Biochemist: The target is Lipopolysaccharide-assembly, from Candidatus Amoebophilus.

Target sequence: MNKYFYTSIILVALILEGCFMYSFSGSSLSKEAKTFSIQEFQSNVALGPSDLAEQLTQKLRAEIIQKTGLKEVFSNGDIQFEGTITEFKYTPIAPRSSDTGDVSSRDQLSITVQVNYSNAYDKDFEFNKKSFTQTTDIDTSADRIAEEPGMVEDVLKKLIKDIFNASIANW

Starting binder: SHEELEEKRRKKIEKILKKRAKTKFPVVRAAVKALALILEETKDPDILLSAIDLLIAKFKKLGEKIPVAMMENLKEDVEEQLQ

The two are predicted to dock like this:
Amino acid sequence: MNKYFYTSIILVALILEGCFMYSFSGSSLSKEAKTFSIQEFQSNVALGPSDLAEQLTQKLRAEIIQKTGLKEVFSNGDIQFEGTITEFKYTPIAPRSSDTGDVSSRDQLSITVQVNYSNAYDKDFEFNKKSFTQTTDIDTSADRIAEEPGMVEDVLKKLIKDIFNASIANW
Amino acid sequence: SHEELEEKRRKKIEKILKKRAKTKFPVVRAAVKALALILEETKDPDILLSAIDLLIAKFKKLGEKIPVAMMENLKEDVEEQLQ
Repeated sequence: MNKYFYTSIILVALILEGCFMYSFSGSSLSKEAKTFSIQEFQSNVALGPSDLAEQLTQKLRAEIIQKTGLKEVFSNGDIQFEGTITEFKYTPIAPRSSDTGDVSSRDQLSITVQVNYSNAYDKDFEFNKKSFTQTTDIDTSADRIAEEPGMVEDVLKKLIKDIFNASIANW
Repeated sequence: SHEELEEKRRKKIEKILKKRAKTKFPVVRAAVKALALILEETKDPDILLSAIDLLIAKFKKLGEKIPVAMMENLKEDVEEQLQ
């Protein structure tokens, strides 16, 4: 019984091999776009680290280099990013009070960025002023100042994933 | 019930795969459609995760960095539904 299941998986893998050959003859981002540029992100928020926009810019740059192999240029890359951080806030999360008497109050850090994305080889999938928001939670009793760098890193990682998915990955 | 929870998780994963099958990258679109079929036939998210790992390995061998990143992000999204 299991060999028919494995045979079906092998057939699916062979079908995928045919799709790879077809896609190789088609276009992909790696075969058309070769360069990217990122304008330093701007900040339109008063709270959070003073270098928040720089952190986002550097992390996005590193992600693109690592995940795509595109070469960075100063300006007018085949793919271009720019954006503005529009929100940095803590919001109380009011979890239900426990009947056991142990109440854990939580706060949520939220960061929003608006991004402009252009692609010289795929104008249909560009976007302007697309908002991305990501969050992370912290126990209200925690030392917010001490924990904030780690929370920011976590939120920025999630934001960069969303930006990559909406732009370069196109899904 | 356990069965109801597993059905909810599987339905959420099916929605993710349906959304991701709309990509304009032809080989990734075909791969995601195959993953959706595997989940439909096996009803087993662990088999789905294994299939995603095979695709990641295949795309790495081909030197296709962007499809690797896309499959890795998809794997994370699937794993989040199974928590």

Structural biologist: All structures and outcomes here are a structural model's predictions, plausible but untested by experiment.

Biochemist: What happens when the binder takes Phe25 to Leu, Leu55 to Met and Glu72 to Phe?

Structural biologist: Phe25 rests against target Leu29 and Ala169, Leu55 against target Leu16 and Phe20, and Glu72 pairs with target Lys67. Predicted binding is reduced. Met55 keeps its partners, but Leu25 and Phe72 find none, so lost packing and charge pairing may both matter.

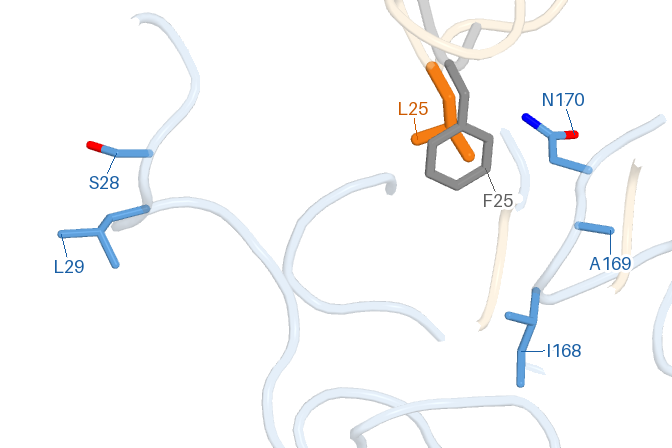
Phe25 to Leu near target Leu29 and Ala169, with the old side chain gray, the new orange and target residues blue. In every panel, a dashed line is a polar contact in that particular model; the text counts only contacts that most of the models share.

Biochemist: And Ile66 to Leu?

Structural biologist: Ile66, in helix 4, touches target Leu29, Thr68 and Ile168. Predicted binding is essentially unchanged. Leucine trades Thr68 for target Phe164 and forms a backbone hydrogen bond with target Lys67. Either hydrophobic shape seems to fit.

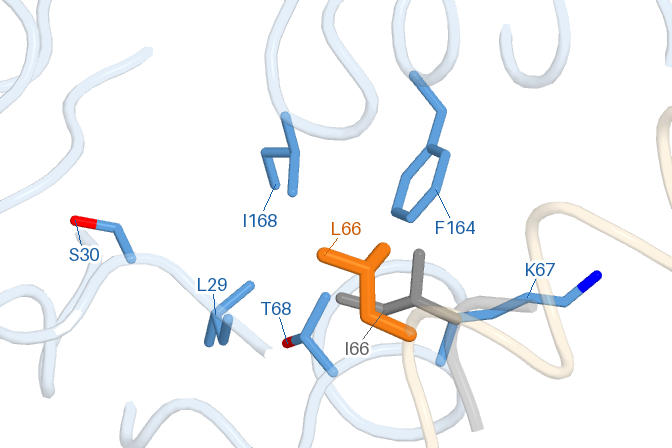
Ile66 to Leu among target Leu29, Lys67, Phe164 and Ile168.

Biochemist: What about Ile66 to Leu with Val27 to Lys and Asn73 to Asp?

Structural biologist: Val27 contacts target Phe20 and Ser23; Asn73 touches target Lys161 and hydrogen-bonds to target Asn165. Predicted binding is improved, making this the parent sequence. Lys27 lies against target Phe24, while Asp73 keeps the hydrogen bond and adds a salt bridge to Lys161. That charge pair plausibly contributes, but is not isolated.

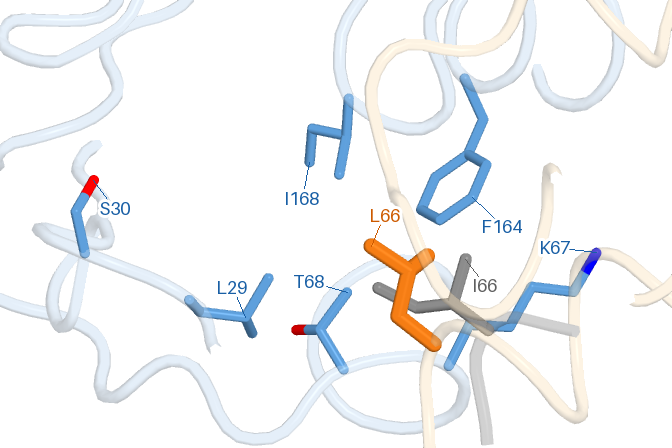
Ile66 to Leu beside target Lys67, Phe164 and Ile168.

Biochemist: Phe59 to Ile, Lys65 to Phe and Glu76 to Lys?

Structural biologist: Phe59 meets target Phe24, Lys65 meets target Thr68, and Glu76 pairs with target Lys161. This variant is a much poorer predicted binder. Ile59 and Phe65 retain those partners, but the salt bridge disappears, and binder Met71 and Leu74 leave target Trp171. Placing a positive charge near Lys161 may be part of the cost.

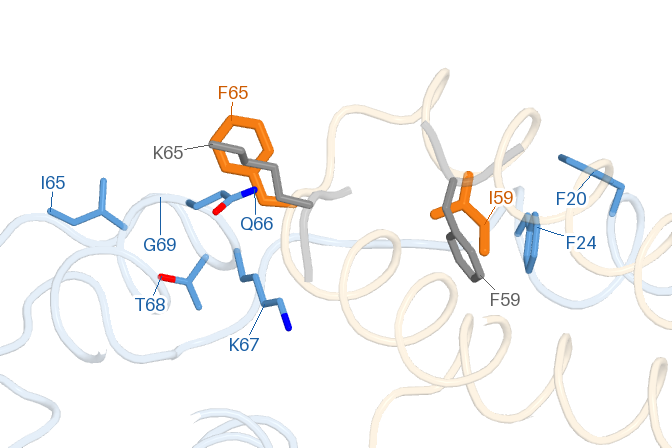
Lys65 to Phe and Phe59 to Ile, with target Phe24, Thr68 and Gly69.

Biochemist: How does Leu54 to Ile fare?

Structural biologist: Leu54, in helix 3, sits against target Leu16. Predicted binding stays about level. Isoleucine, equally large and hydrophobic, makes the same contact.

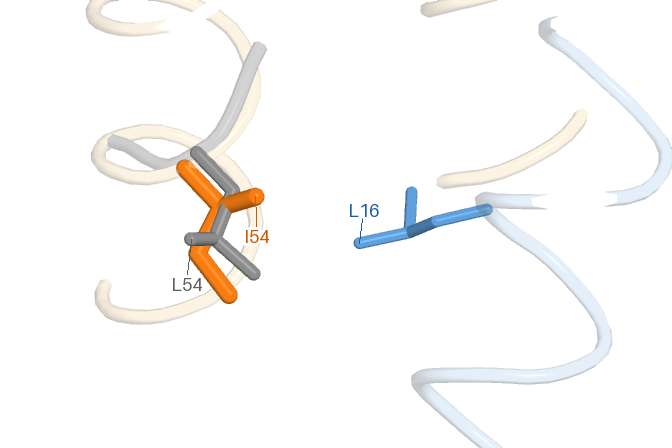
Leu54 to Ile beside target Leu16.

Biochemist: Suppose we take Arg20 to Phe, Ile47 to Met and Leu54 to Phe?

Structural biologist: Arg20 lies against target Trp171, Ile47 grazes target Val12, and Leu54 touches target Leu16. The combination is expected to hurt badly. No reliable bound arrangement emerges, so contacts cannot tell us why.

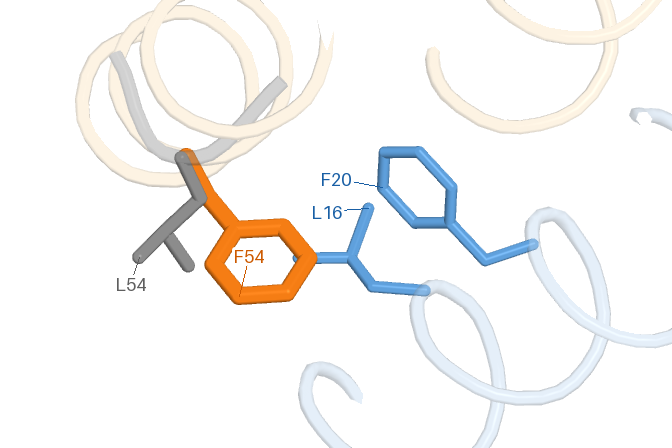
Leu54 to Phe near target Leu16 and Phe20.

Biochemist: What does Met70 to Leu do?

Structural biologist: Met70, in helix 4, nestles against target Ala169 and Trp171. Predicted binding is sharply reduced. Leucine touches both, yet neighboring binder Met71 loses Trp171. Perhaps a branched side chain fits this spot less well than flexible methionine.

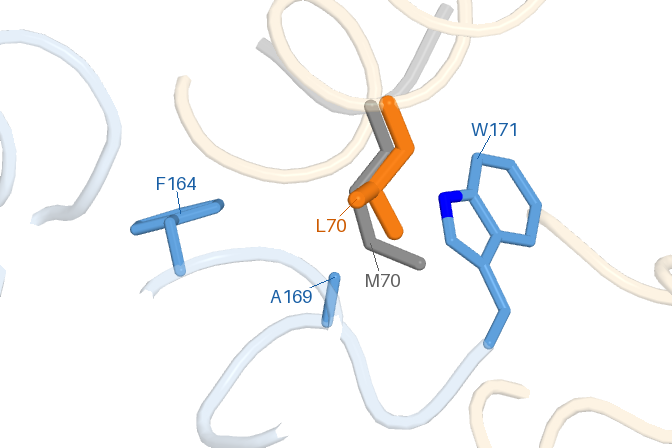
Met70 to Leu with target Phe164, Ala169 and Trp171.

Biochemist: And Lys65 to Arg, Met71 to His and Asp73 to Glu?

Structural biologist: Lys65 touches target Thr68, Met71 touches target Trp171, and Asp73 engages target Lys161 and Asn165. The result is a poorer predicted binder. Arg65 gains a hydrogen bond to target Ile65's backbone and Glu73 keeps both partners, but His71 makes no lasting contact. Binder Leu74 also loses Trp171, and binder Glu76 its salt bridge; these losses probably outweigh the gains.

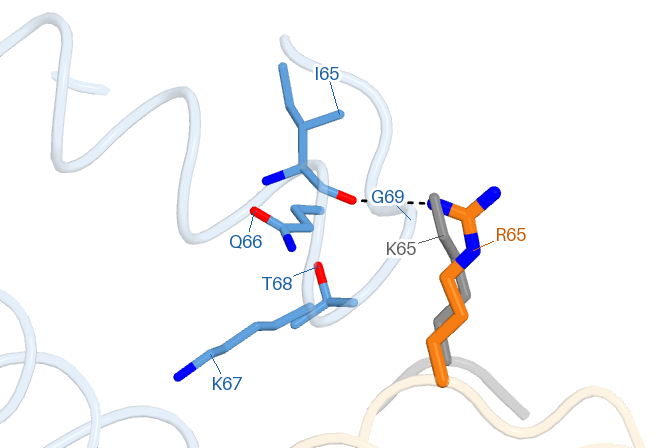
Lys65 to Arg near target Ile65, Thr68 and Gly69.

Biochemist: What about Ile47 to Gln, Leu62 to Tyr and Met70 to Leu?

Structural biologist: Ile47 brushes target Val12, Leu62 meets target Phe24, and Met70 meets target Ala169 and Trp171. Together they are expected to hurt. Gln47 skims target Ser8 and the other two keep their partners, while binder contacts elsewhere with target Ile15 and Leu16 vanish. Leu70 is a suspect, given its effect alone.

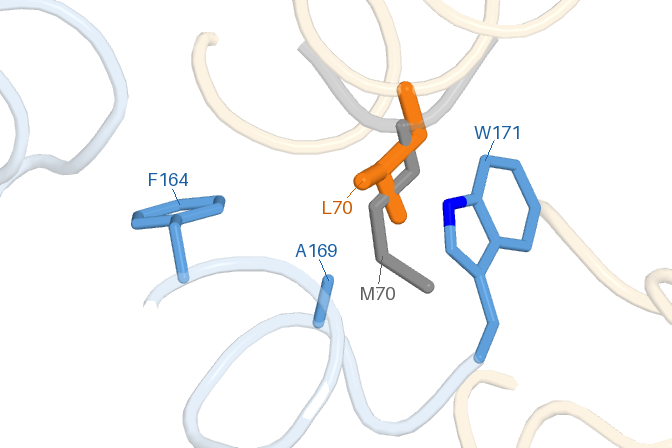
Met70 to Leu near target Ala169 and Trp171.

Biochemist: And Phe25 to Arg?

Structural biologist: Phe25, in the loop after helix 1, rests on target Ala169. This substitution is expected to help, and joins the parent sequence. Arg25 hydrogen-bonds to the backbone of target Ile168 and Ala169, and binder Lys24 regains contact with target Phe125. A target helix ends there, likely exposing carbonyl oxygens that suit arginine's hydrogen-bond donors.

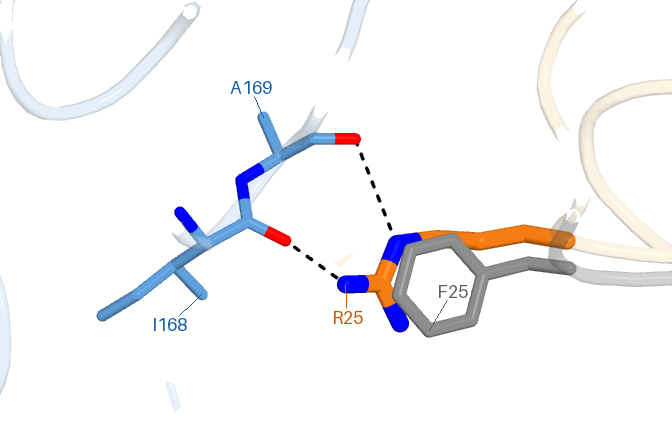
Phe25 to Arg beside target Ile168 and Ala169.

Biochemist: How about Met70 to Tyr?

Structural biologist: Met70 still contacts target Ala169 and Trp171 in the parent sequence. Predicted binding is greatly reduced, with no dependable placement on the target. As with leucine, a less adaptable shape may be responsible.

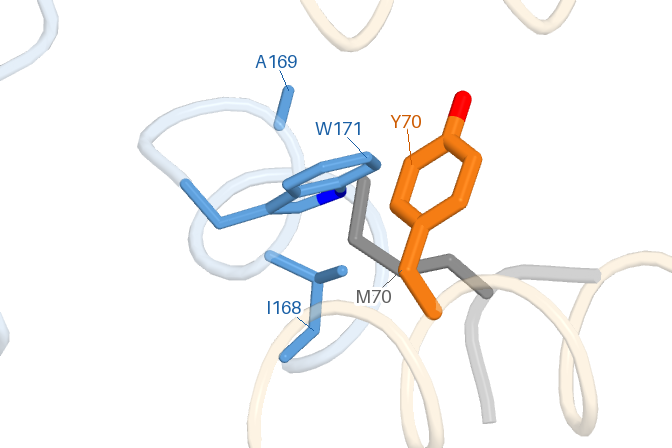
Met70 to Tyr near target Ile168, Ala169 and Trp171.

Biochemist: Arg25 to Gln, Lys58 to Ile and Asp73 to Asn?

Structural biologist: Arg25 bonds to the target backbone, Lys58 lies on target Phe20, and Asp73 engages target Lys161, Asn165 and Trp171. This is a far poorer predicted binder. It shifts position: Gln25 only grazes target Glu32, Ile58 has no stable partner, and Asn73 merely touches Asn165. Losing several polar anchors together probably explains it.

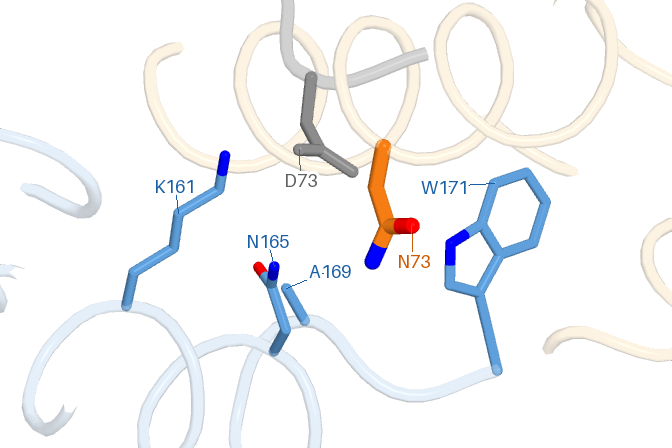
Asp73 to Asn with target Lys161, Asn165 and Trp171.

Biochemist: What happens with Met71 to Lys?

Structural biologist: Met71 leans on target Trp171. The change is expected to hurt severely, and no trustworthy complex emerges. Considering the histidine variant too, I infer that the tryptophan prefers a nonpolar neighbor here.

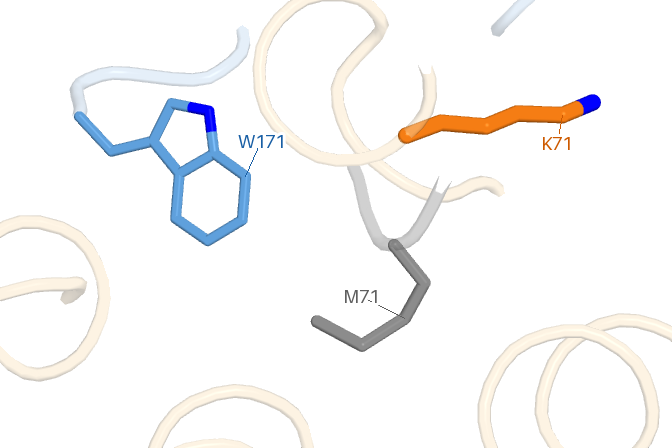
Met71 to Lys beside target Trp171, with the variant overlaid on the earlier design's pose.

Biochemist: And Arg25 to Leu, Ala30 to Ile and Met70 to Ala?

Structural biologist: Arg25 bonds to the backbone of target Ile168 and Ala169, Ala30 brushes target Cys19 and Ser23, and Met70 contacts target Ala169 and Trp171. Predicted binding is drastically reduced, and the binder's placement becomes uncertain. Removing arginine's donors and methionine's bulk could both contribute; Ile30's role is unknown.

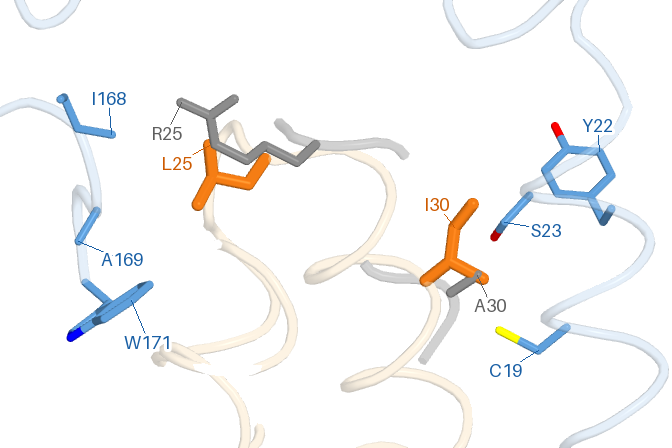
Arg25 to Leu and Ala30 to Ile, with target Cys19, Ser23, Ile168 and Ala169.

Biochemist: What about Ile47 to Lys, Leu54 to Ala and Pro67 to Leu?

Structural biologist: Ile47 skims target Ser8 and Val12, Leu54 touches target Leu16, and Pro67 has no steady partner. This variant is a better predicted binder and becomes the parent sequence. Lys47 reaches target Phe5, but Ala54 and Leu67 make no lasting contact, and some packing against target Ile15 and Leu16 is lost. Contacts hardly explain the gain; replacing proline might steady helix 4.

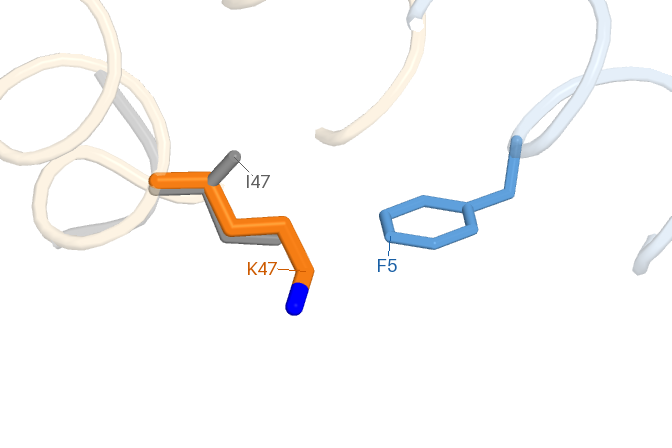
Ile47 to Lys beside target Phe5, with the old binder overlaid on the new pose.

Biochemist: Which design is best overall?

Structural biologist: That one, a far better predicted binder than the start, with a confidently modelled interface. It carries Arg25, Lys27, Lys47, Ala54, Leu66, Leu67 and Asp73.

Final binder: SHEELEEKRRKKIEKILKKRAKTKRPKVRAAVKALALILEETKDPDKLLSAIDALIAKFKKLGEKLLVAMMEDLKEDVEEQLQ

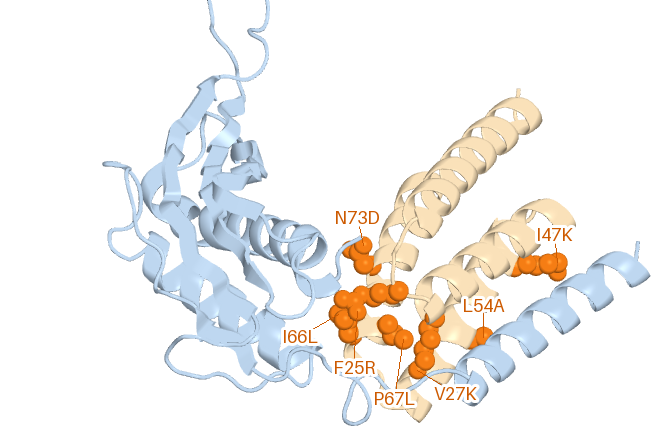
The final complex, target pale blue and binder pale orange, with side chains that differ from the start as orange spheres.

Biochemist: So what does this target want from a binder?

Structural biologist: The predictions favor methionines at binder positions 70 and 71 against target Trp171, which binder Arg20, Val28 and Val32 also touch. They favor arginine at 25 for the backbone of target Ile168 and Ala169, and leucine or isoleucine at 66 against Ile168. Acidic residues at 73 and 76 appear to suit target Lys161, though that evidence comes from combined substitutions. Binder Leu55, Lys58 and Leu62 cover target Leu16 and Phe20, while position 54 tolerates isoleucine and, in combination, alanine.

They argue against leucine or tyrosine at 70 and lysine at 71, and, less certainly, against removing arginine at 25 or the negative charges facing Lys161.